# Edits to a minibinder against Mycoplasma L-threonylcarbamoyladenylate synthase

The binder covered a surface of Mycoplasma L-threonylcarbamoyladenylate synthase where β-strands bearing hydrophobic side chains meet loops rich in polar and charged residues. It was a helical protein of 70 residues that faced this surface mainly with helices 1 and 3. All structures and changes in binding were computed, and none was measured experimentally.

Target sequence: MLKNHEENKAIELLKQNKIIILPTDTIYGLSAVYSLENERQINKIKKADLNKRLIILISSLDQLKDLDIVDQTDKELLLSDQPTTVIFKTKDSSVAVRLVKRQDIKNIINTVGPIISTSVNFHKFEPLKTKIDLENFNKDIVVFFDKELNGSASRIYDSINKKYIR

Starting binder: GEWIVRRYIEILSNPELKAMAEEVLREAREKGDPEIINELQTALYLYMYGADDDEMRERLEALLREVRSQ

The two are predicted to dock like this:
């Protein structure tokens, strides 16, 4: 787990609207405070489609209120033991949301609000896992490393059409 | 449904994939096939949240074949 001074530094950078690399429950993620502009900037760094949407990490179900979700009926799926991403309808689009379980990342999200997260890789490449590879991905991005992570992809539930899609 | 499909097609930046998705939607509407429209929506979600251009092309090609076989 990240140490207290590392959590505090991550919070400081996120509040400055910086992109950082954080551990998650599964893999390391390029992370920023949730905004469409930050999504576009991360996609630009990854050389992906600028309009791709990123998973939003939350620390509690209460944070769904910050995401303009019009129907929260299936929110309890976020509490599942199995890693679960839920796609919720918003007024103009959708958001994909996952509840973080590791306490150090919960502490960060509790302080800064929902964050976006995606794998640390260029488009079509495998996610980076080692400290050296993560640090070499982009020298302008601060990396918070605690250990190698080898988690698997979450399942995805489409709450708009009421079905699993992955 | 169909509104969200049109929204996601609108924001695609890859012109080949956008044109293919528009074609799937047009032909599915013409034949009155809501299941193809639902499958197109699933493909758009998977692409927006992780699938690469090759995976999306493959799914769109399969959907075009399916709608045309009816």
């Amino acid at each position: 787990m990240l140490k207290n001074h590392e959590e505090n530094k991550a919070i400081e950078l996120l509040k400055q609207n910086k992109i950082i690399i954080l551990p998650t429950d599964t893999i390391y993620g390029l992370s920023a405070v949730y905004s469409l502009e930050n999504e576009r900037q991360i996609n630009k760094i990854k050389k992906a489609d600028l309009n791709k949407r990123l998973i939003i990490l939350i620390s509690s179900l209460d944070q769904l209120k910050d995401l303009d979700i019009v129907d929260q009926t299936d929110k309890e799926l976020l509490l599942s033991d199995q890693p679960t991403t839920v796609i919720f309808k918003t007024k103009d689009s959708s958001v994909a949301v996952r509840l973080v379980k590791r306490q150090d990342i919960k502490n960060i999200i509790n302080t800064v609000g929902p964050i976006i997260s995606t794998s640390v890789n260029f488009h079509k490449f495998e996610p980076l896992k080692t400290k050296i590879d993560l640090e070499n991905f982009n020298k302008d991005i601060v990396v918070f490393f605690d250990k190698e992570l080898n988690g698997s992809a979450s399942r995805i539930y489409d709450s708009i059409n009421k079905k699993y899609i992955r | 449904g169909e509104w969200i499909v049109r929204r996601y097609i609108e924001i695609l930046s890859n012109p080949e994939l956008k044109a293919m998705a528009e074609e799937v939607l047009r032909e599915a509407r013409e034949k009155g096939d809501p299941e193809i429209i639902n499958e197109l929506q699933t493909a758009l979600y998977l692409y927006m949240y992780g699938a690469d251009d090759d995976e999306m092309r493959e799914r769109l090609e399969a959907l075009l074949r399916e709608v045309r076989s009816q």

Each variant was made from, and compared with, the best design so far, called the reference. Residues belong to the binder unless identified as the target's.

## 1. Y45L

Y45, on helix 3, lay against target I87, D158 and I165. With leucine in its place, predicted affinity increased greatly, and the variant became the reference. L45 touched the same residues, which suggests that a compact aliphatic side chain fitted between the target's isoleucines better than a bulky phenol.

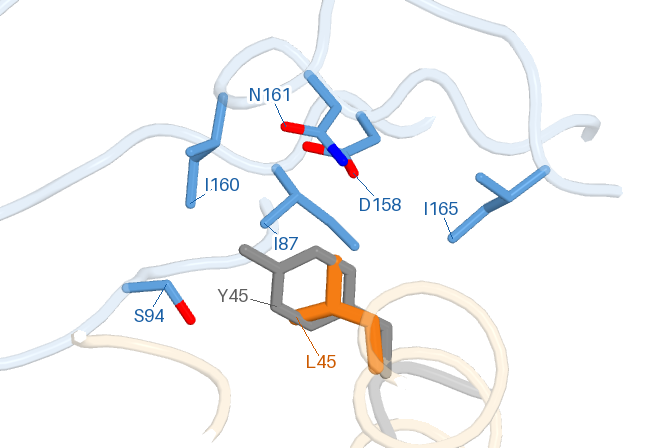
Y45L is shown near target I87, D158 and I165, with the old side chain gray, the new one orange and target residues blue. In every panel, a dashed line is a polar contact in that particular model; some don't hold up in repeat predictions, and the text doesn't count them.

## 2. S13L/M48Y

S13, in the loop after helix 1, hydrogen-bonded to target D49. M48, on helix 3, touched target N51 and formed a backbone-to-backbone hydrogen bond with target R53. The modelled interface was about as good as before, and the reference was kept. L13 replaced its hydrogen bond with packing, while Y48 reproduced the methionine's contacts, plausibly because a backbone bond depends little on the side chain.

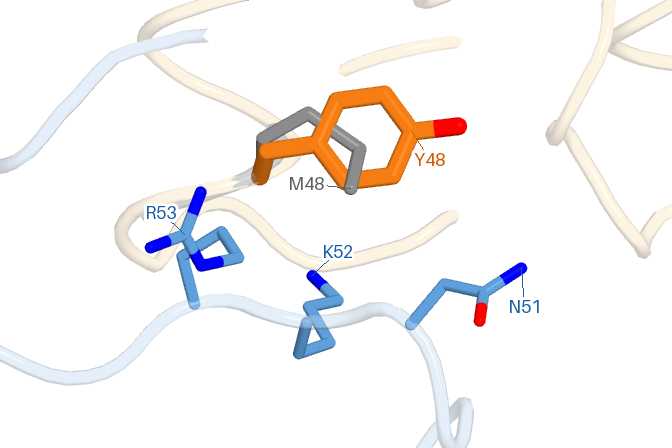
M48Y is shown beside target N51, K52 and R53.

## 3. W3F/Q41M

W3, on helix 1, rested on target K89, D92 and S93, while Q41, on helix 3, hydrogen-bonded to target D158 and N161. The pair was computed to be neutral and was not retained. The smaller F3 reached only target D92, and M41 met target I160. New nonpolar packing may have offset the lost contacts.

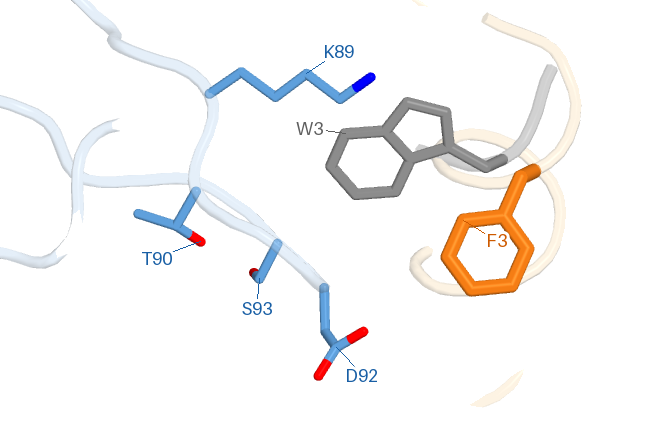
W3F is shown with target K89, T90, D92 and S93.

## 4. Y8K

Y8, on helix 1, hydrogen-bonded to target S94. Predicted affinity decreased with lysine, and the edit was dropped. K8 found no stable partner, and W3 slipped from target K89 and S93. A flexible lysine probably could not place its polar tip as the rigid ring did, and its charge may have been unwelcome near target R53.

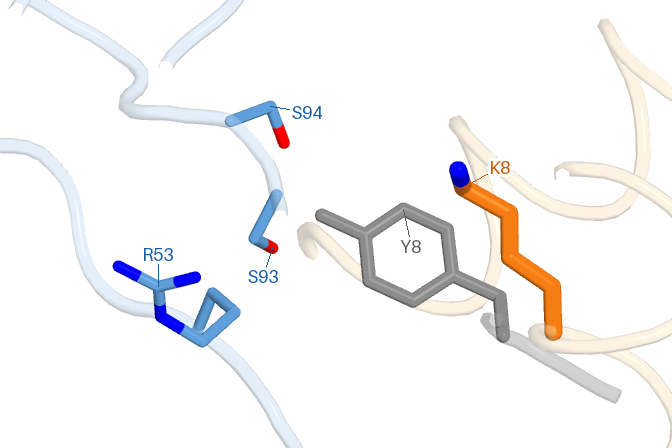
Y8K is shown near target R53, S93 and S94.

## 5. L45Y/L46A

On helix 3, L45 contacted target I87, D158 and I165, and L46 contacted target I165 and R166. The modelled interface deteriorated sharply, so the reference stood. The restored tyrosine touched target I87, S94, D158 and I160 but not I165, which A46 only grazed. Reversing the favorable first edit probably explained much of the loss, although the alanine's share could not be separated.

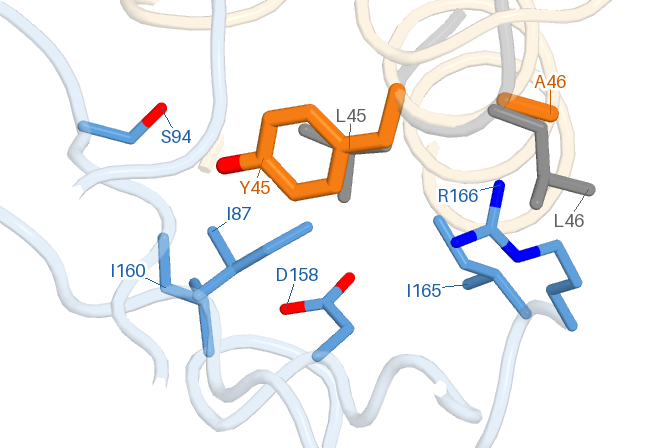
L45Y/L46A is shown against target I87, S94, D158, I160, I165 and R166.

## 6. Y47K

Y47, on helix 3, lay against target K52 and hydrogen-bonded to it through the binder's backbone. The edit was computed to be strongly unfavorable and was discarded. K47 made no lasting contact, and L45 lost its packing with target I87 and D158. Replacing an aromatic ring with a positive charge beside a target lysine likely caused repulsion, which a new salt bridge from E55 to target R166 did not make up for.

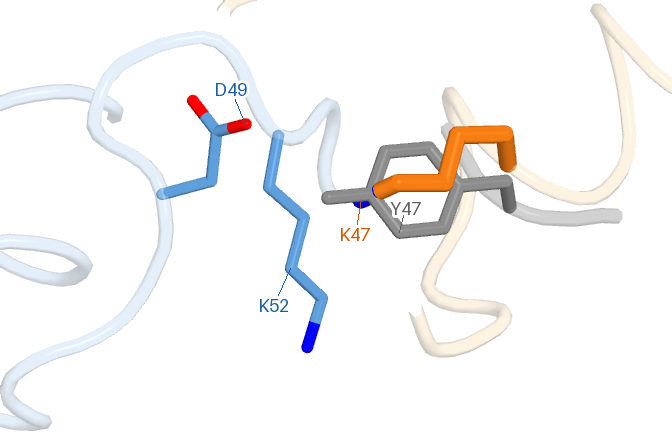
Y47K is shown with target D49 and K52.

## 7. S13P/E30Q/L46T

S13 hydrogen-bonded to target D49, E30 on helix 2 had no regular target partner, and L46 touched target I165 and R166. Predicted affinity decreased, and none of the edits was kept. P13 met target D49 without a hydrogen bond, T46 only brushed target I165, and Q30 remained out of contact. Lost contacts or proline's constraint on the loop could have contributed, but this variant did not distinguish them.

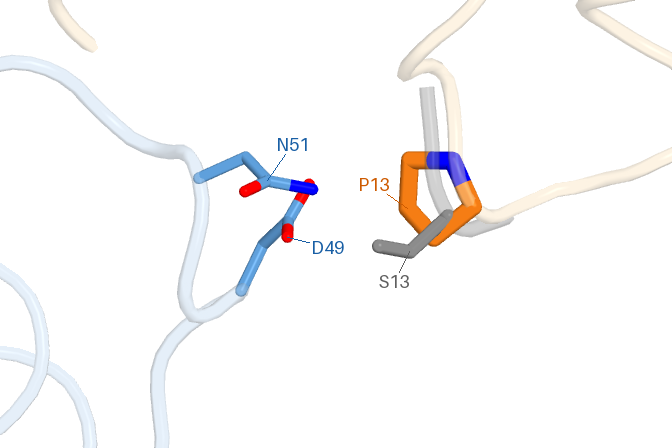
S13P is shown beside target D49 and N51.

## 8. I4F/I11V

On helix 1, I4 lightly touched target S93 and S94, while I11 met target N51 through packing and a backbone hydrogen bond. Predicted affinity was essentially unchanged, leaving the reference in place. F4 settled against target K89 and S93 as W3 lost those same contacts, so one ring may simply have substituted for another. V11 kept only the backbone bond.

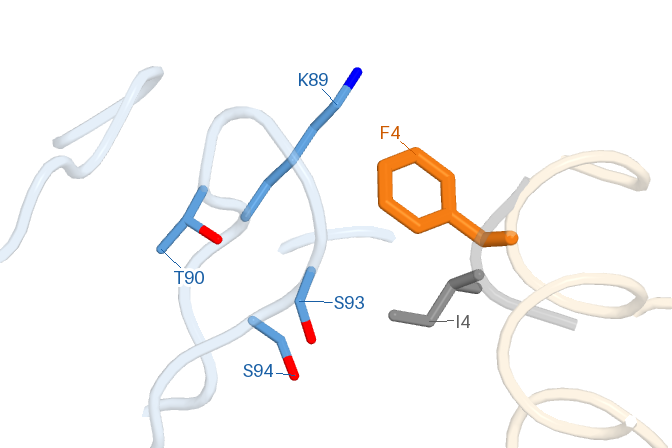
I4F is shown with target K89, T90, S93 and S94.

## 9. R7H/D33S

R7, on helix 1, made only marginal contact with target D92, and the loop residue D33 had no consistent target contact. The modelled interface improved, and both edits were carried forward. H7 packed against target S93 and hydrogen-bonded to it, I4 also gained packing there, and S33 stayed unengaged. A short polar ring may have suited this target loop better than a long arginine, although neither edit was tested alone.

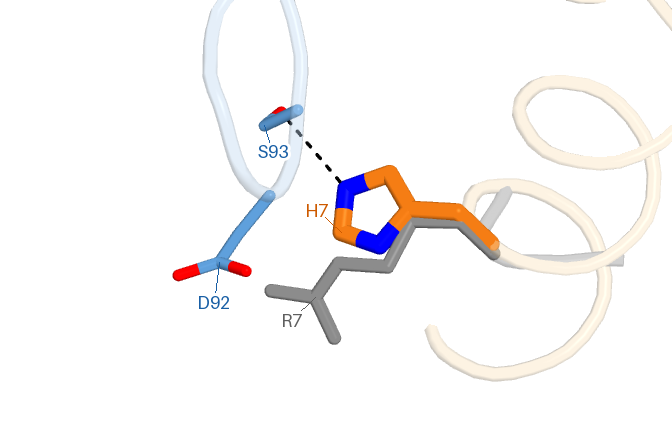
R7H is shown next to target D92 and S93.

## 10. W3A/N38P/Q41L

W3 lay on target K89, D92 and S93. On helix 3, N38 hydrogen-bonded to target K163, and Q41 to target D158 and N161. The combination was computed to be favorable and became the reference.

A3 no longer reached the target, the backbone of P38 hydrogen-bonded to target N161, and L41 leaned on target I160. Y8 also gained a bond to the backbone of target S94. Leucine offered a nonpolar partner for isoleucine, and proline may have stiffened the start of the helix. However, M41 had reached target I160 in variant 3 without net benefit, so that contact alone could not be credited.

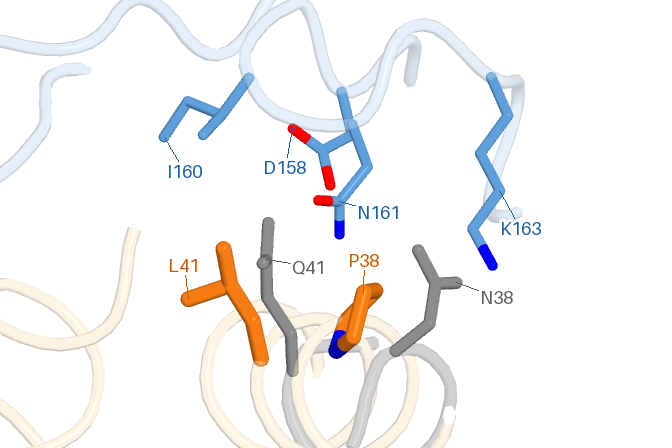
Q41L and N38P are shown with target D158, I160, N161 and K163.

## 11. G1S

The N-terminal G1 had no persistent contact with the target. Serine left predicted affinity about the same and was not adopted. S1 only skimmed target I160, consistent with a peripheral position.

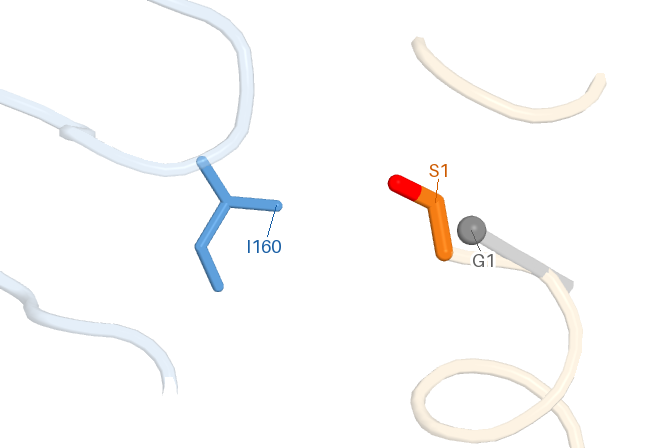
G1S is shown near target I160.

## 12. T42E/L46V/Y49I

On helix 3, T42 hydrogen-bonded to target K163 and touched target I165, while L46 met target I165 and R166. Y49 sat among target R53, L54, I87 and A96, hydrogen-bonding to target S94 and to the backbone of target S94 and A96. Predicted affinity decreased steeply, and the variant was set aside.

E42 formed a salt bridge with target K163, and V46 still touched target I165. I49 contacted target I87 and I156 but made none of the tyrosine's hydrogen bonds. Their loss was a likely cause, although the other edits may have contributed.

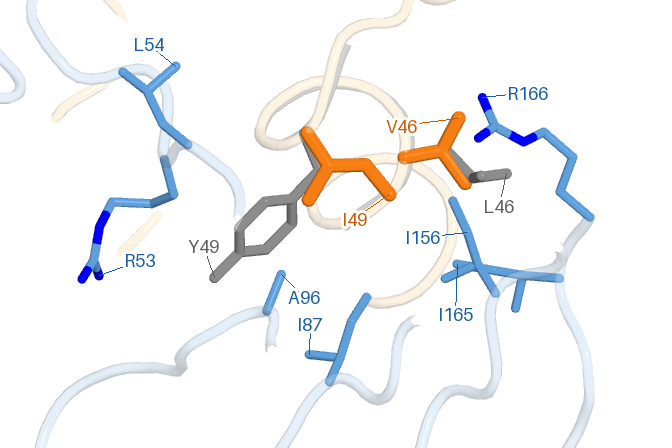
Y49I and L46V are shown among target R53, L54, I87, A96, I156, I165 and R166.

## 13. L46T

L46 rested against target I165 and R166. On its own, threonine was computed to be neutral, and the reference was retained. T46 scarcely reached target I165, while T42 exchanged its contact there for new ones with target N161 and K163. The leucine's packing thus appeared dispensable. This pointed toward the accompanying edits in variants 5, 7 and 12, although the background or the substitution differed in each.

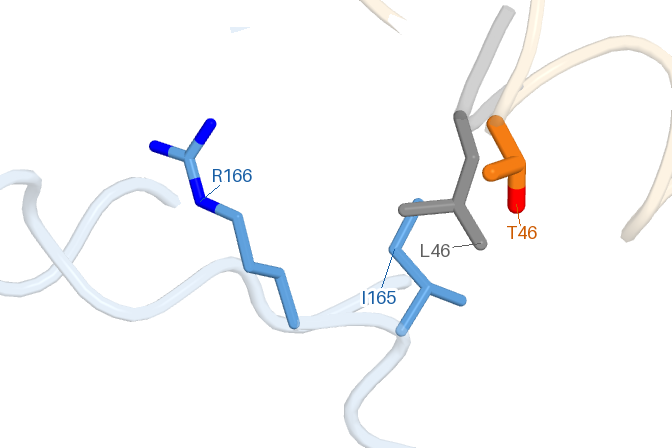
L46T is shown beside target I165 and R166.

## 14. I4R/L41A/Y49F

I4 touched target S93, L41 touched target I160, and Y49 combined ring packing with hydrogen bonds to target S94 and A96. The modelled interface deteriorated severely, and the edits were rejected. The binder could not be placed reliably, so no new contacts could be assigned. Loss of the tyrosine hydroxyl, reduced nonpolar surface at position 41 and a positive charge near target K89 were all possible causes.

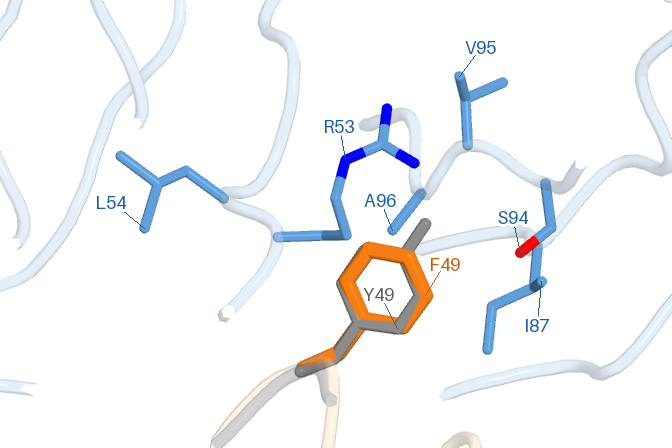
Y49F is shown with target R53, L54, I87, S94, V95 and A96.

## 15. S13G/Y49E

S13 hydrogen-bonded to target D49, while binder Y49 lay among target R53, L54, I87 and A96. This pair was computed to be highly unfavorable and was not kept. The binding geometry was too uncertain for contacts to be read. Glutamate would put a charge in a largely nonpolar site, and glycine may have loosened the loop, but neither effect was isolated.

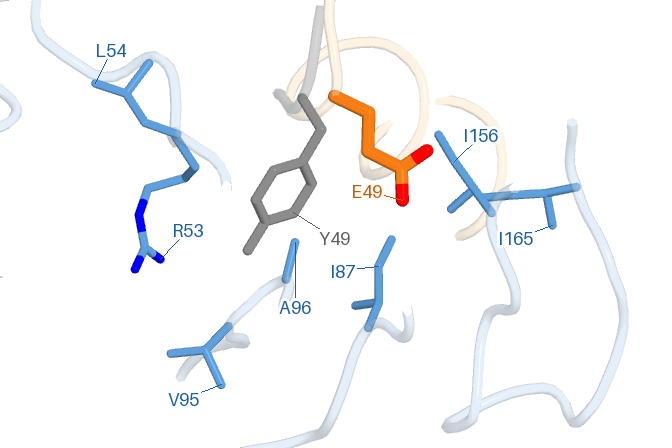
Y49E, laid onto the earlier design's pose, is shown near target R53, L54, I87 and A96.

## 16. I4V/A51G

I4 contacted target S93, and A51, in the loop after helix 3, hydrogen-bonded through its backbone to target K52. Predicted affinity increased, and the variant became the reference. V4 nestled against target K89, S93 and I160, G51 kept the backbone bond, and Y8 gained packing against target R53. The smaller valine may have seated helix 1 better, or glycine may have eased the turn.

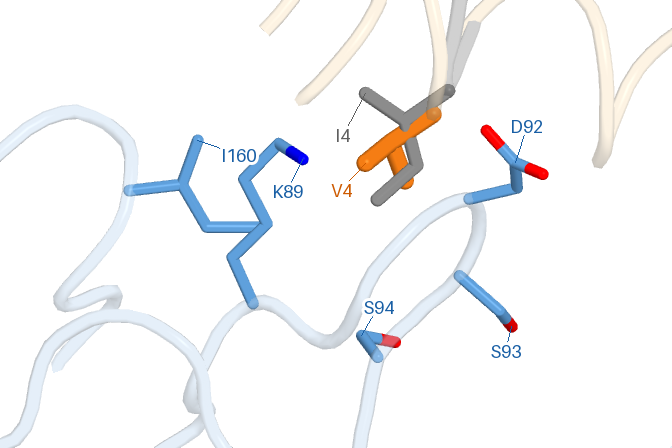
I4V is shown with target K89, D92, S93, S94 and I160.

## Final design

Variant 16 was the best design overall, carrying W3A/I4V/R7H/D33S/N38P/Q41L/Y45L/A51G. Its predicted affinity was far above that of the starting binder, and its interface was modelled with confidence.

Final binder: GEAVVRHYIEILSNPELKAMAEEVLREAREKGSPEIIPELLTALLLYMYGGDDDEMRERLEALLREVRSQ

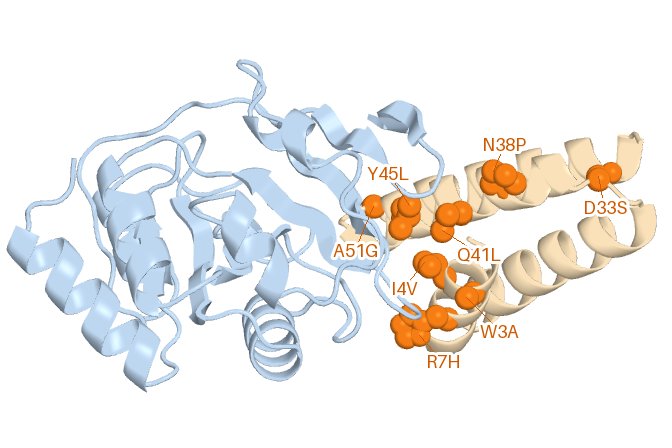
The whole final complex is shown with the target pale blue, the binder pale orange and the side chains that differ from the start as orange spheres.

## What the target wants from a binder

The predictions favored an interface built around helix 3. The clearest gain came from leucine rather than tyrosine at position 45, against target I87 and D158. Tyrosine appeared to suit position 49, where it packed against target R53, I87 and A96 and hydrogen-bonded to target S94 and A96. Every variant replacing it was computed to be strongly unfavorable, although each carried other edits. Y47 beside target K52 and Y8 beside target R53 and S94 were each preferred to lysine.

Around this core, the predictions favored a small aliphatic residue at position 4, histidine at 7 for target S93, proline at 38, leucine at 41 for target I160, and glycine at 51, all on the evidence of combined edits. Positions 1, 3, 11, 46 and 48 tolerated some substitution, with 11 and 48 keeping their backbone hydrogen bonds. The changes to avoid, according to the predictions, were lysine at 8 or 47, a return to tyrosine at 45 and, most likely, loss of the tyrosine at 49.